User: The target is a DUF86 domain-containing protein from the Patescibacteria group: MTNKGVIEIKISSIQEYLKILEDNYKQRSQKEIEDDLFLKTSLERHLYLLTQEVIDLAEIIISYRDFRRPDSYSEAFEILKENTIISVDLMKKMIDMVGFRNKIAHDYKKLKFDVVYNVLQNDLEDVKEFVNNIQTALFL

The starting design is a 72-residue minibinder: MRFSEEERERIRELLERLDEAFDRGDEDALWEAFQELSEILAREGMRLSAMMLFNPAGKGEHVLQKIREAIQ

How does it sit?

Reply: It lies against a mostly helical surface. Binder Met51 and Phe54, in helix 3, cover a largely nonpolar patch that includes target Met97, Phe100, Val115 and Val119, and binder Trp31 rests nearby. Around them, binder Glu27 and Asp28 pair with target Lys103 and Lys112, while binder Arg47, Ser49, Asn55 and Lys66 reach target aspartates. All structures and outcomes here are computed predictions rather than measured results.

User: The first trial is L48I. What happens?

Reply: Binder Leu48, in the loop before helix 3, only grazes target Asp123. The change ranks higher and becomes the incumbent, the design that later changes build on and are compared with. Isoleucine grazes Asp123 too, so the contacts don't explain the gain.

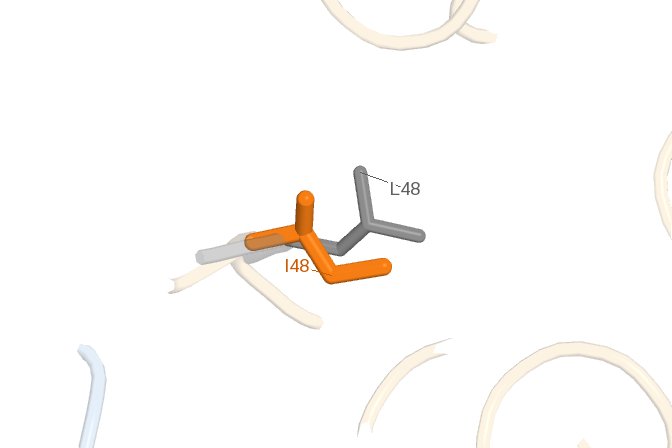
L48I, with no target residue near enough to draw; close-ups show the old side chain in gray, the new one in orange and target residues in blue. Throughout, dashed lines are the polar contacts of just the one model drawn; the text counts only contacts that most of the models share.

User: What about N55Y?

Reply: Binder Asn55, in the loop after helix 3, hydrogen-bonds to target Asp96. With tyrosine, predicted binding is much weaker. The bond is gone and the ring hardly meets Asp96, probably because its hydroxyl sits too far out to replace the short amide.

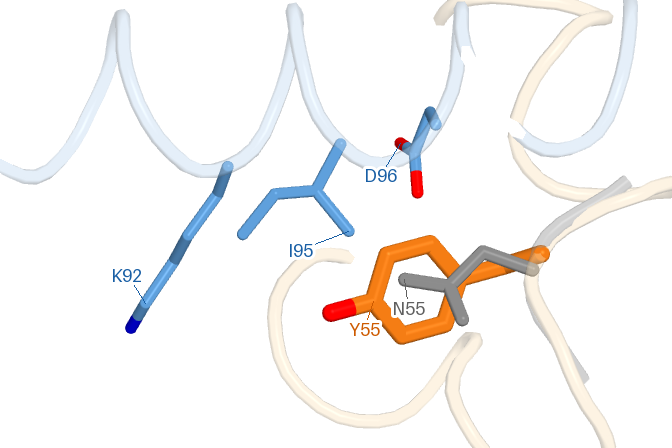
N55Y with target Lys92, Ile95 and Asp96.

User: And M51W?

Reply: Binder Met51 nestles against target Asp96, Met97, Phe100 and Val119. Tryptophan is predicted to strengthen binding and joins Ile48 in the incumbent. It keeps those neighbors, reaches target Thr51 and Asp123, and hydrogen-bonds to target Asp126. The indole likely fills the site more fully while offering its NH to an acid at the edge.

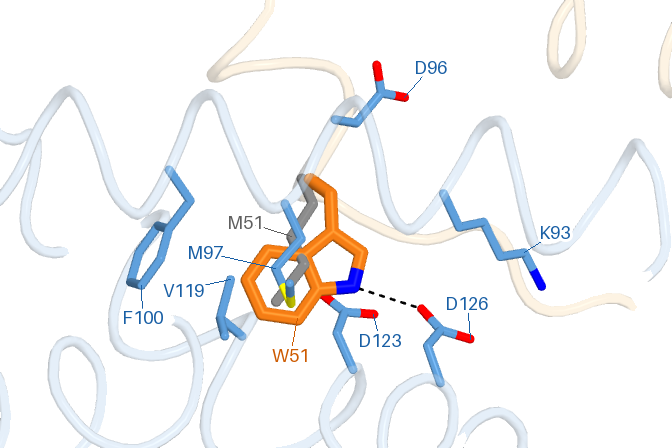
M51W with target Met97, Phe100, Val119, Asp123 and Asp126.

User: How does D28W fare?

Reply: Binder Asp28, in helix 2, forms a salt bridge with target Lys112. The calculation disfavors the change. Tryptophan leans against the lysine, but that seems a poor substitute for a polar partner to its charged tip.

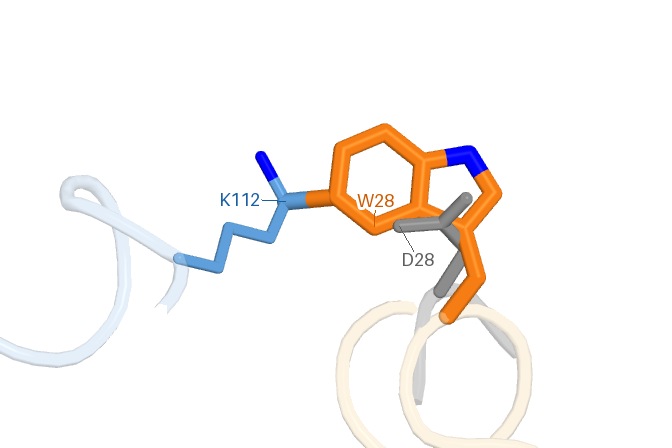
D28W with target Lys112.

User: What does H62L do?

Reply: Binder His62, in helix 4, touches target Lys92 and hydrogen-bonds to target Asp89. The leucine version ranks lower. It stays against Lys92 and gains a backbone hydrogen bond there, but loses Asp89, which may account for the drop in this design.

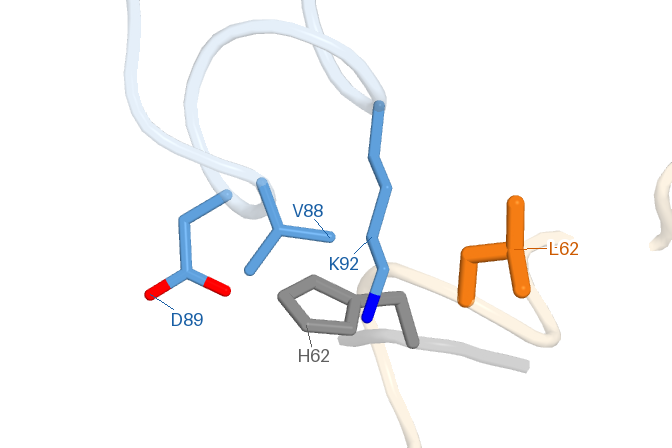
H62L with target Val88, Asp89 and Lys92.

User: What about D28N?

Reply: This removes the charge that binder Asp28 presents to target Lys112. It is predicted to be neutral, so aspartate stays. Asparagine hydrogen-bonds to the lysine, suggesting that a polar partner is enough, even without a full charge.

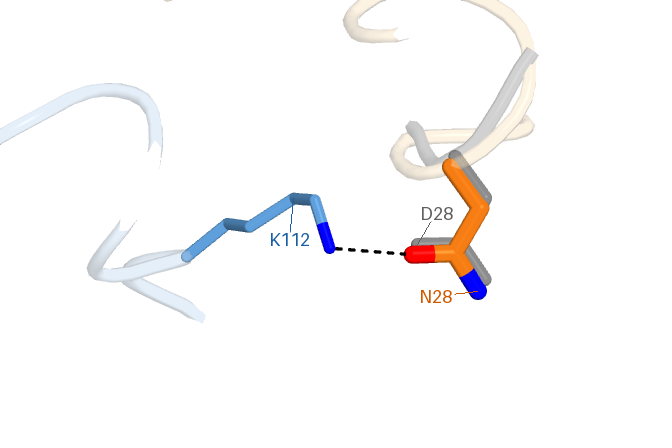
D28N with target Lys112.

User: And A50N?

Reply: Binder Ala50, in helix 3, touches target Asn118, and its backbone hydrogen-bonds to target Asp123. Predicted binding is weaker with asparagine. Both interactions survive and the side chain adds a hydrogen bond to Asp123, but binder Leu53 loses touch with target Val115. The extra bulk may shift how the helix sits.

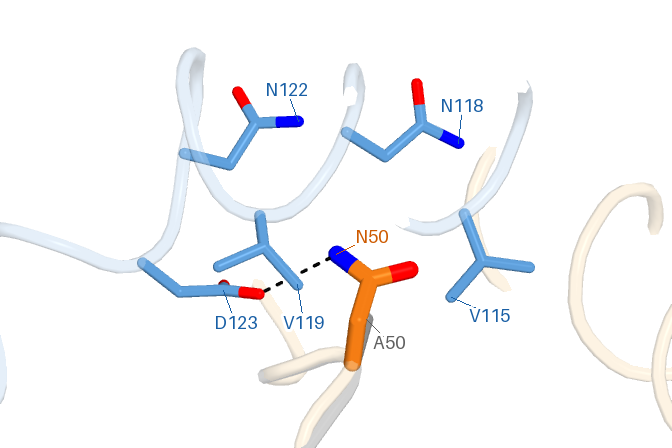
A50N with target Val115, Asn118, Val119 and Asp123.

User: What happens with W51I?

Reply: Binder Trp51 spans the patch around target Met97 and Phe100 and bonds to target Asp126. Isoleucine is predicted to be strongly deleterious. It keeps most of the neighbors but loses target Thr51 and the Asp126 bond. Being nonpolar is apparently not enough: a short, branched side chain lacks the reach of methionine or tryptophan.

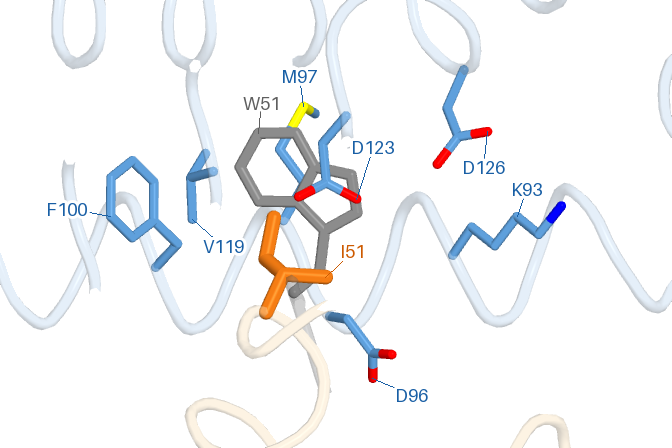
W51I with target Met97, Phe100, Val119 and Asp126.

User: How about A50P?

Reply: Binder Ala50 lies beside target Asn118, with its backbone bonded to target Asp123. Proline ranks far lower. It touches target Asn118, Val119 and Asp123, but has no backbone NH to donate, and that bond disappears. Binder Ser49 also loses its bond to target Asp126, and binder Leu53 again leaves target Val115. Both the missing NH and the added bulk probably contribute.

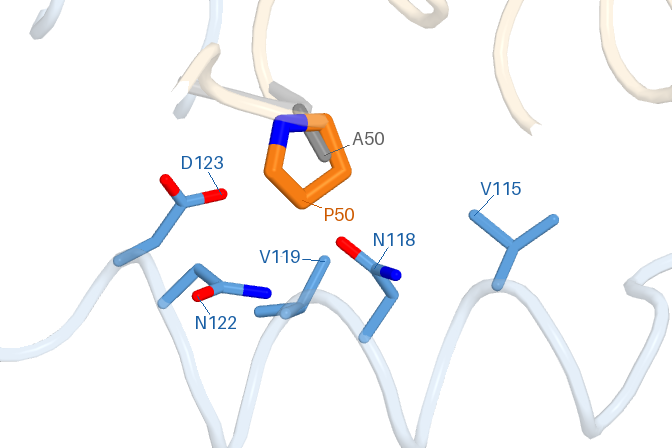
A50P with target Val115, Asn118, Val119 and Asp123.

User: What does V63Q do?

Reply: Binder Val63, in helix 4, has no lasting contact with the target. Glutamine is favored by the calculation and is carried forward with Ile48 and Trp51. It reaches target Lys93, and binder His62 now also touches target Val88. A longer, polar side chain plausibly suits this charged edge and extends the interface.

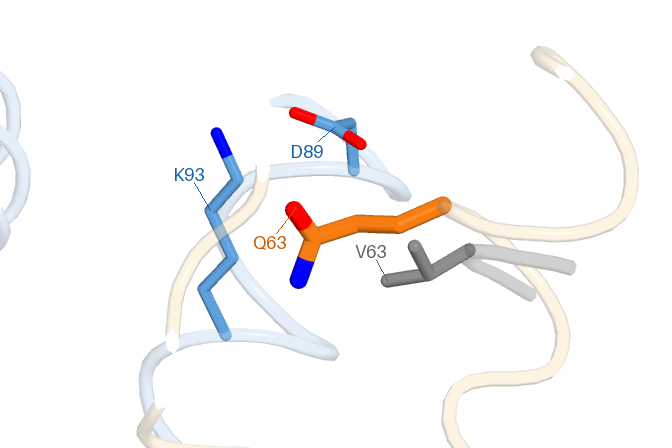
V63Q with target Asp89 and Lys93.

User: And G58L?

Reply: Binder Gly58, in the loop before helix 4, makes no consistent target contact. Predicted binding is about the same, so glycine remains. Leucine only brushes target Asp96, which offers a nonpolar side chain little.

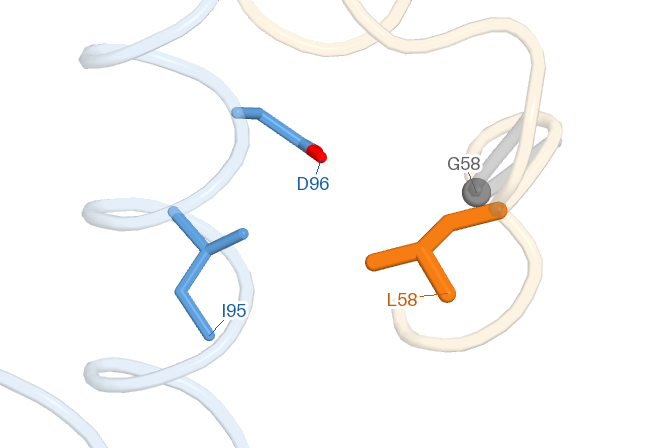
G58L with target Ile95 and Asp96.

User: What about D28E?

Reply: This lengthens binder Asp28, the salt-bridge partner of target Lys112. The design ranks level with the incumbent and is not adopted. Glutamate keeps the bridge, presumably because the flexible lysine accommodates either length.

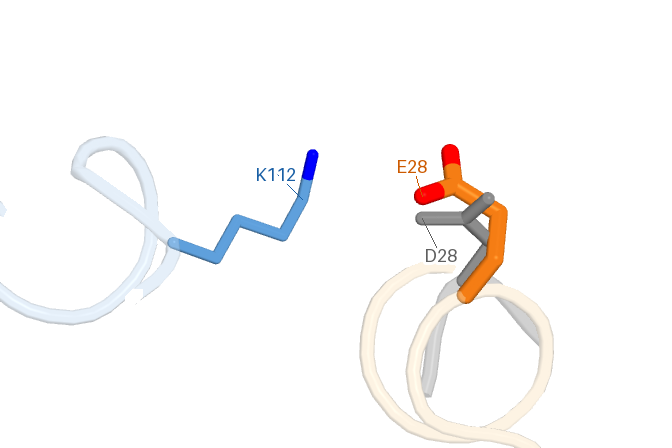
D28E with target Lys112.

User: How does H62F fare?

Reply: In the incumbent, binder His62 rests against target Val88, Asp89 and Lys92. Phenylalanine is predicted to weaken binding. It keeps Lys92 but trades the other neighbors for target Ile95 and Asp96, while binder Phe54 loses contact with target Gly99. The larger ring may force a less favorable fit.

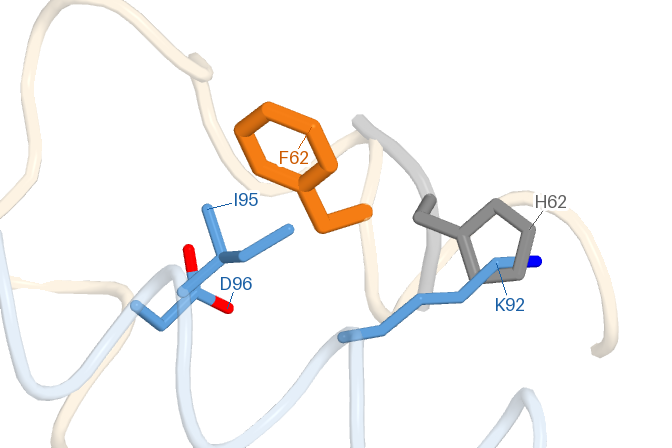
H62F with target Lys92, Ile95 and Asp96, the old binder overlaid on the new pose.

User: And A57E?

Reply: Binder Ala57 sits in a loop without any regular target partner. The change is predicted to be neutral and is set aside. Glutamate finds no partner either, so its charge probably faces solvent.

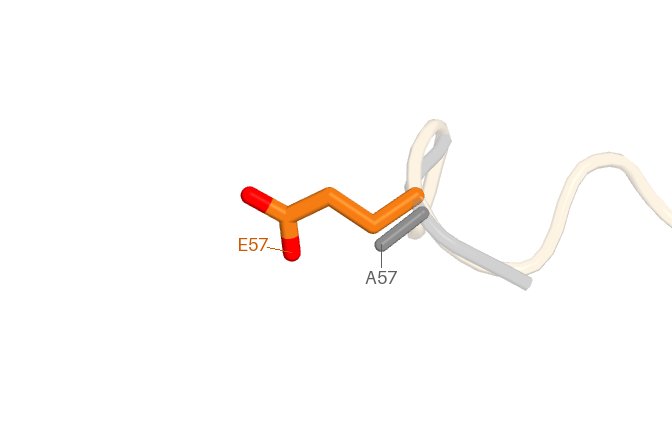
A57E, with no target residue close enough to show.

User: What happens with R47H?

Reply: Binder Arg47, in the loop before helix 3, forms salt bridges with target Asp123 and Asp126 and bonds to the backbone of target Asn122. It also lies near the like charge of target Lys93. Histidine ranks about the same, so arginine stays. Histidine keeps the Asn122 bond and hydrogen-bonds to Asp123. Relief from Lys93 may offset the lost salt bridges.

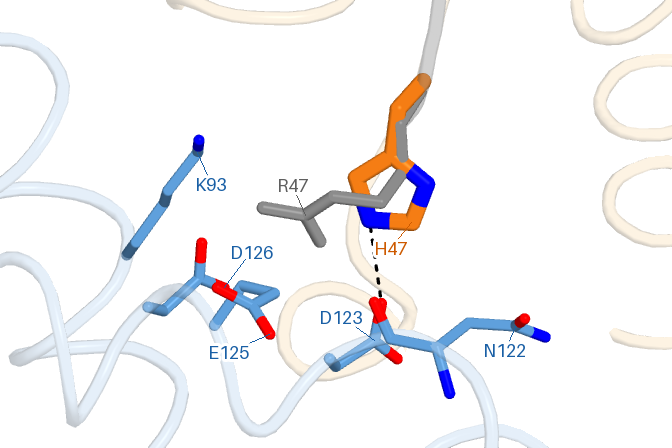
R47H with target Lys93, Asn122, Asp123 and Asp126.

User: What about S49E?

Reply: Binder Ser49, in the same loop, touches target Lys93 and hydrogen-bonds to target Asp126. Glutamate is disfavored by the calculation. It gains a salt bridge with Lys93 but brings negative charge close to target Asp123 and Asp126, and binder Arg47 loses its bridge to Asp126. Repulsion likely outweighs the new pairing.

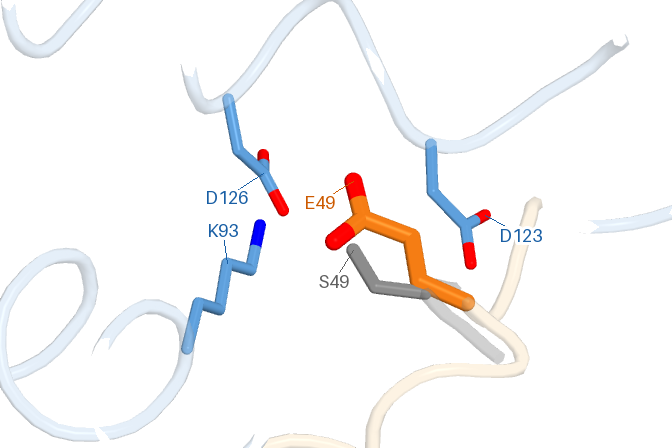
S49E with target Lys93, Asp123 and Asp126.

User: And H62L, now that the binder has Gln63?

Reply: Here binder His62 touches target Val88, Asp89 and Lys92, without its earlier hydrogen bond to Asp89. This time predicted binding is essentially unchanged, and histidine is kept. Leucine contacts target Lys92 and Ile95, with a backbone bond to Lys92, and binder Gln63 bonds to target Asp96. Perhaps there is less to lose with the Asp89 bond already absent. The Gln63 bond also appears with H62F, so it is no sure compensation.

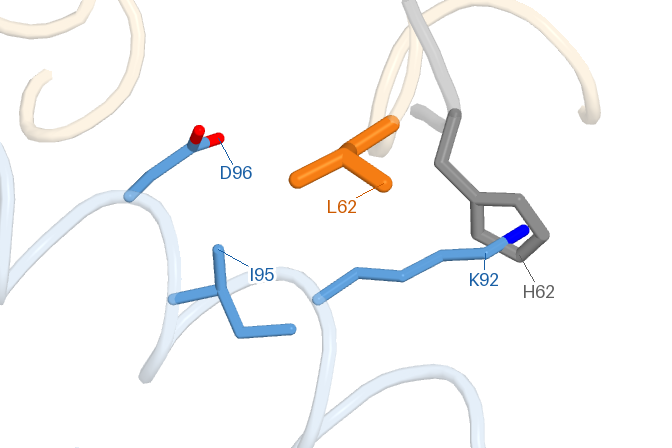
H62L with target Lys92, Ile95 and Asp96, the old binder overlaid on the new pose.

User: Which design is best overall?

Reply: The one carrying L48I, M51W and V63Q. It ranks far higher than the start, and its interface is predicted with confidence.

Its sequence is: MRFSEEERERIRELLERLDEAFDRGDEDALWEAFQELSEILAREGMRISAWMLFNPAGKGEHQLQKIREAIQ

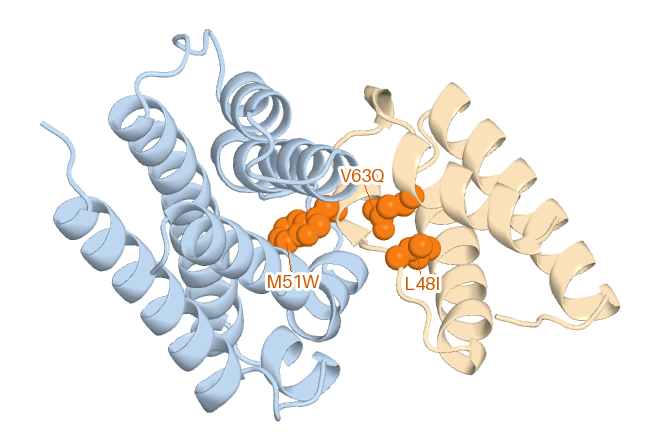
The final complex, with the target in pale blue, the binder in pale orange and the side chains that differ from the start as orange spheres.

User: So what does this target want from a binder?

Reply: The predictions favor a large side chain at binder position 51, with tryptophan the best tried, covering target Met97, Phe100 and Val119 and bonding to Asp126. Binder Trp31 and Phe54 supply further aromatic contact, though neither is varied here. Binder position 50 does best small, with a backbone NH free for target Asp123.

Around that core, they favor polar partners: binder Asn55 for target Asp96, Ser49 for target Asp126, Gln63 beside target Lys93, and an acid or amide at 28 for target Lys112. Binder position 47 accepts arginine or histidine. Histidine is the safest choice tried at 62, and isoleucine is preferred to leucine at 48 for unclear reasons.

They disfavor isoleucine at binder position 51, proline or asparagine at 50, negative charge at 49, and bulky aromatics in place of the polar residues at 28, 55 and 62.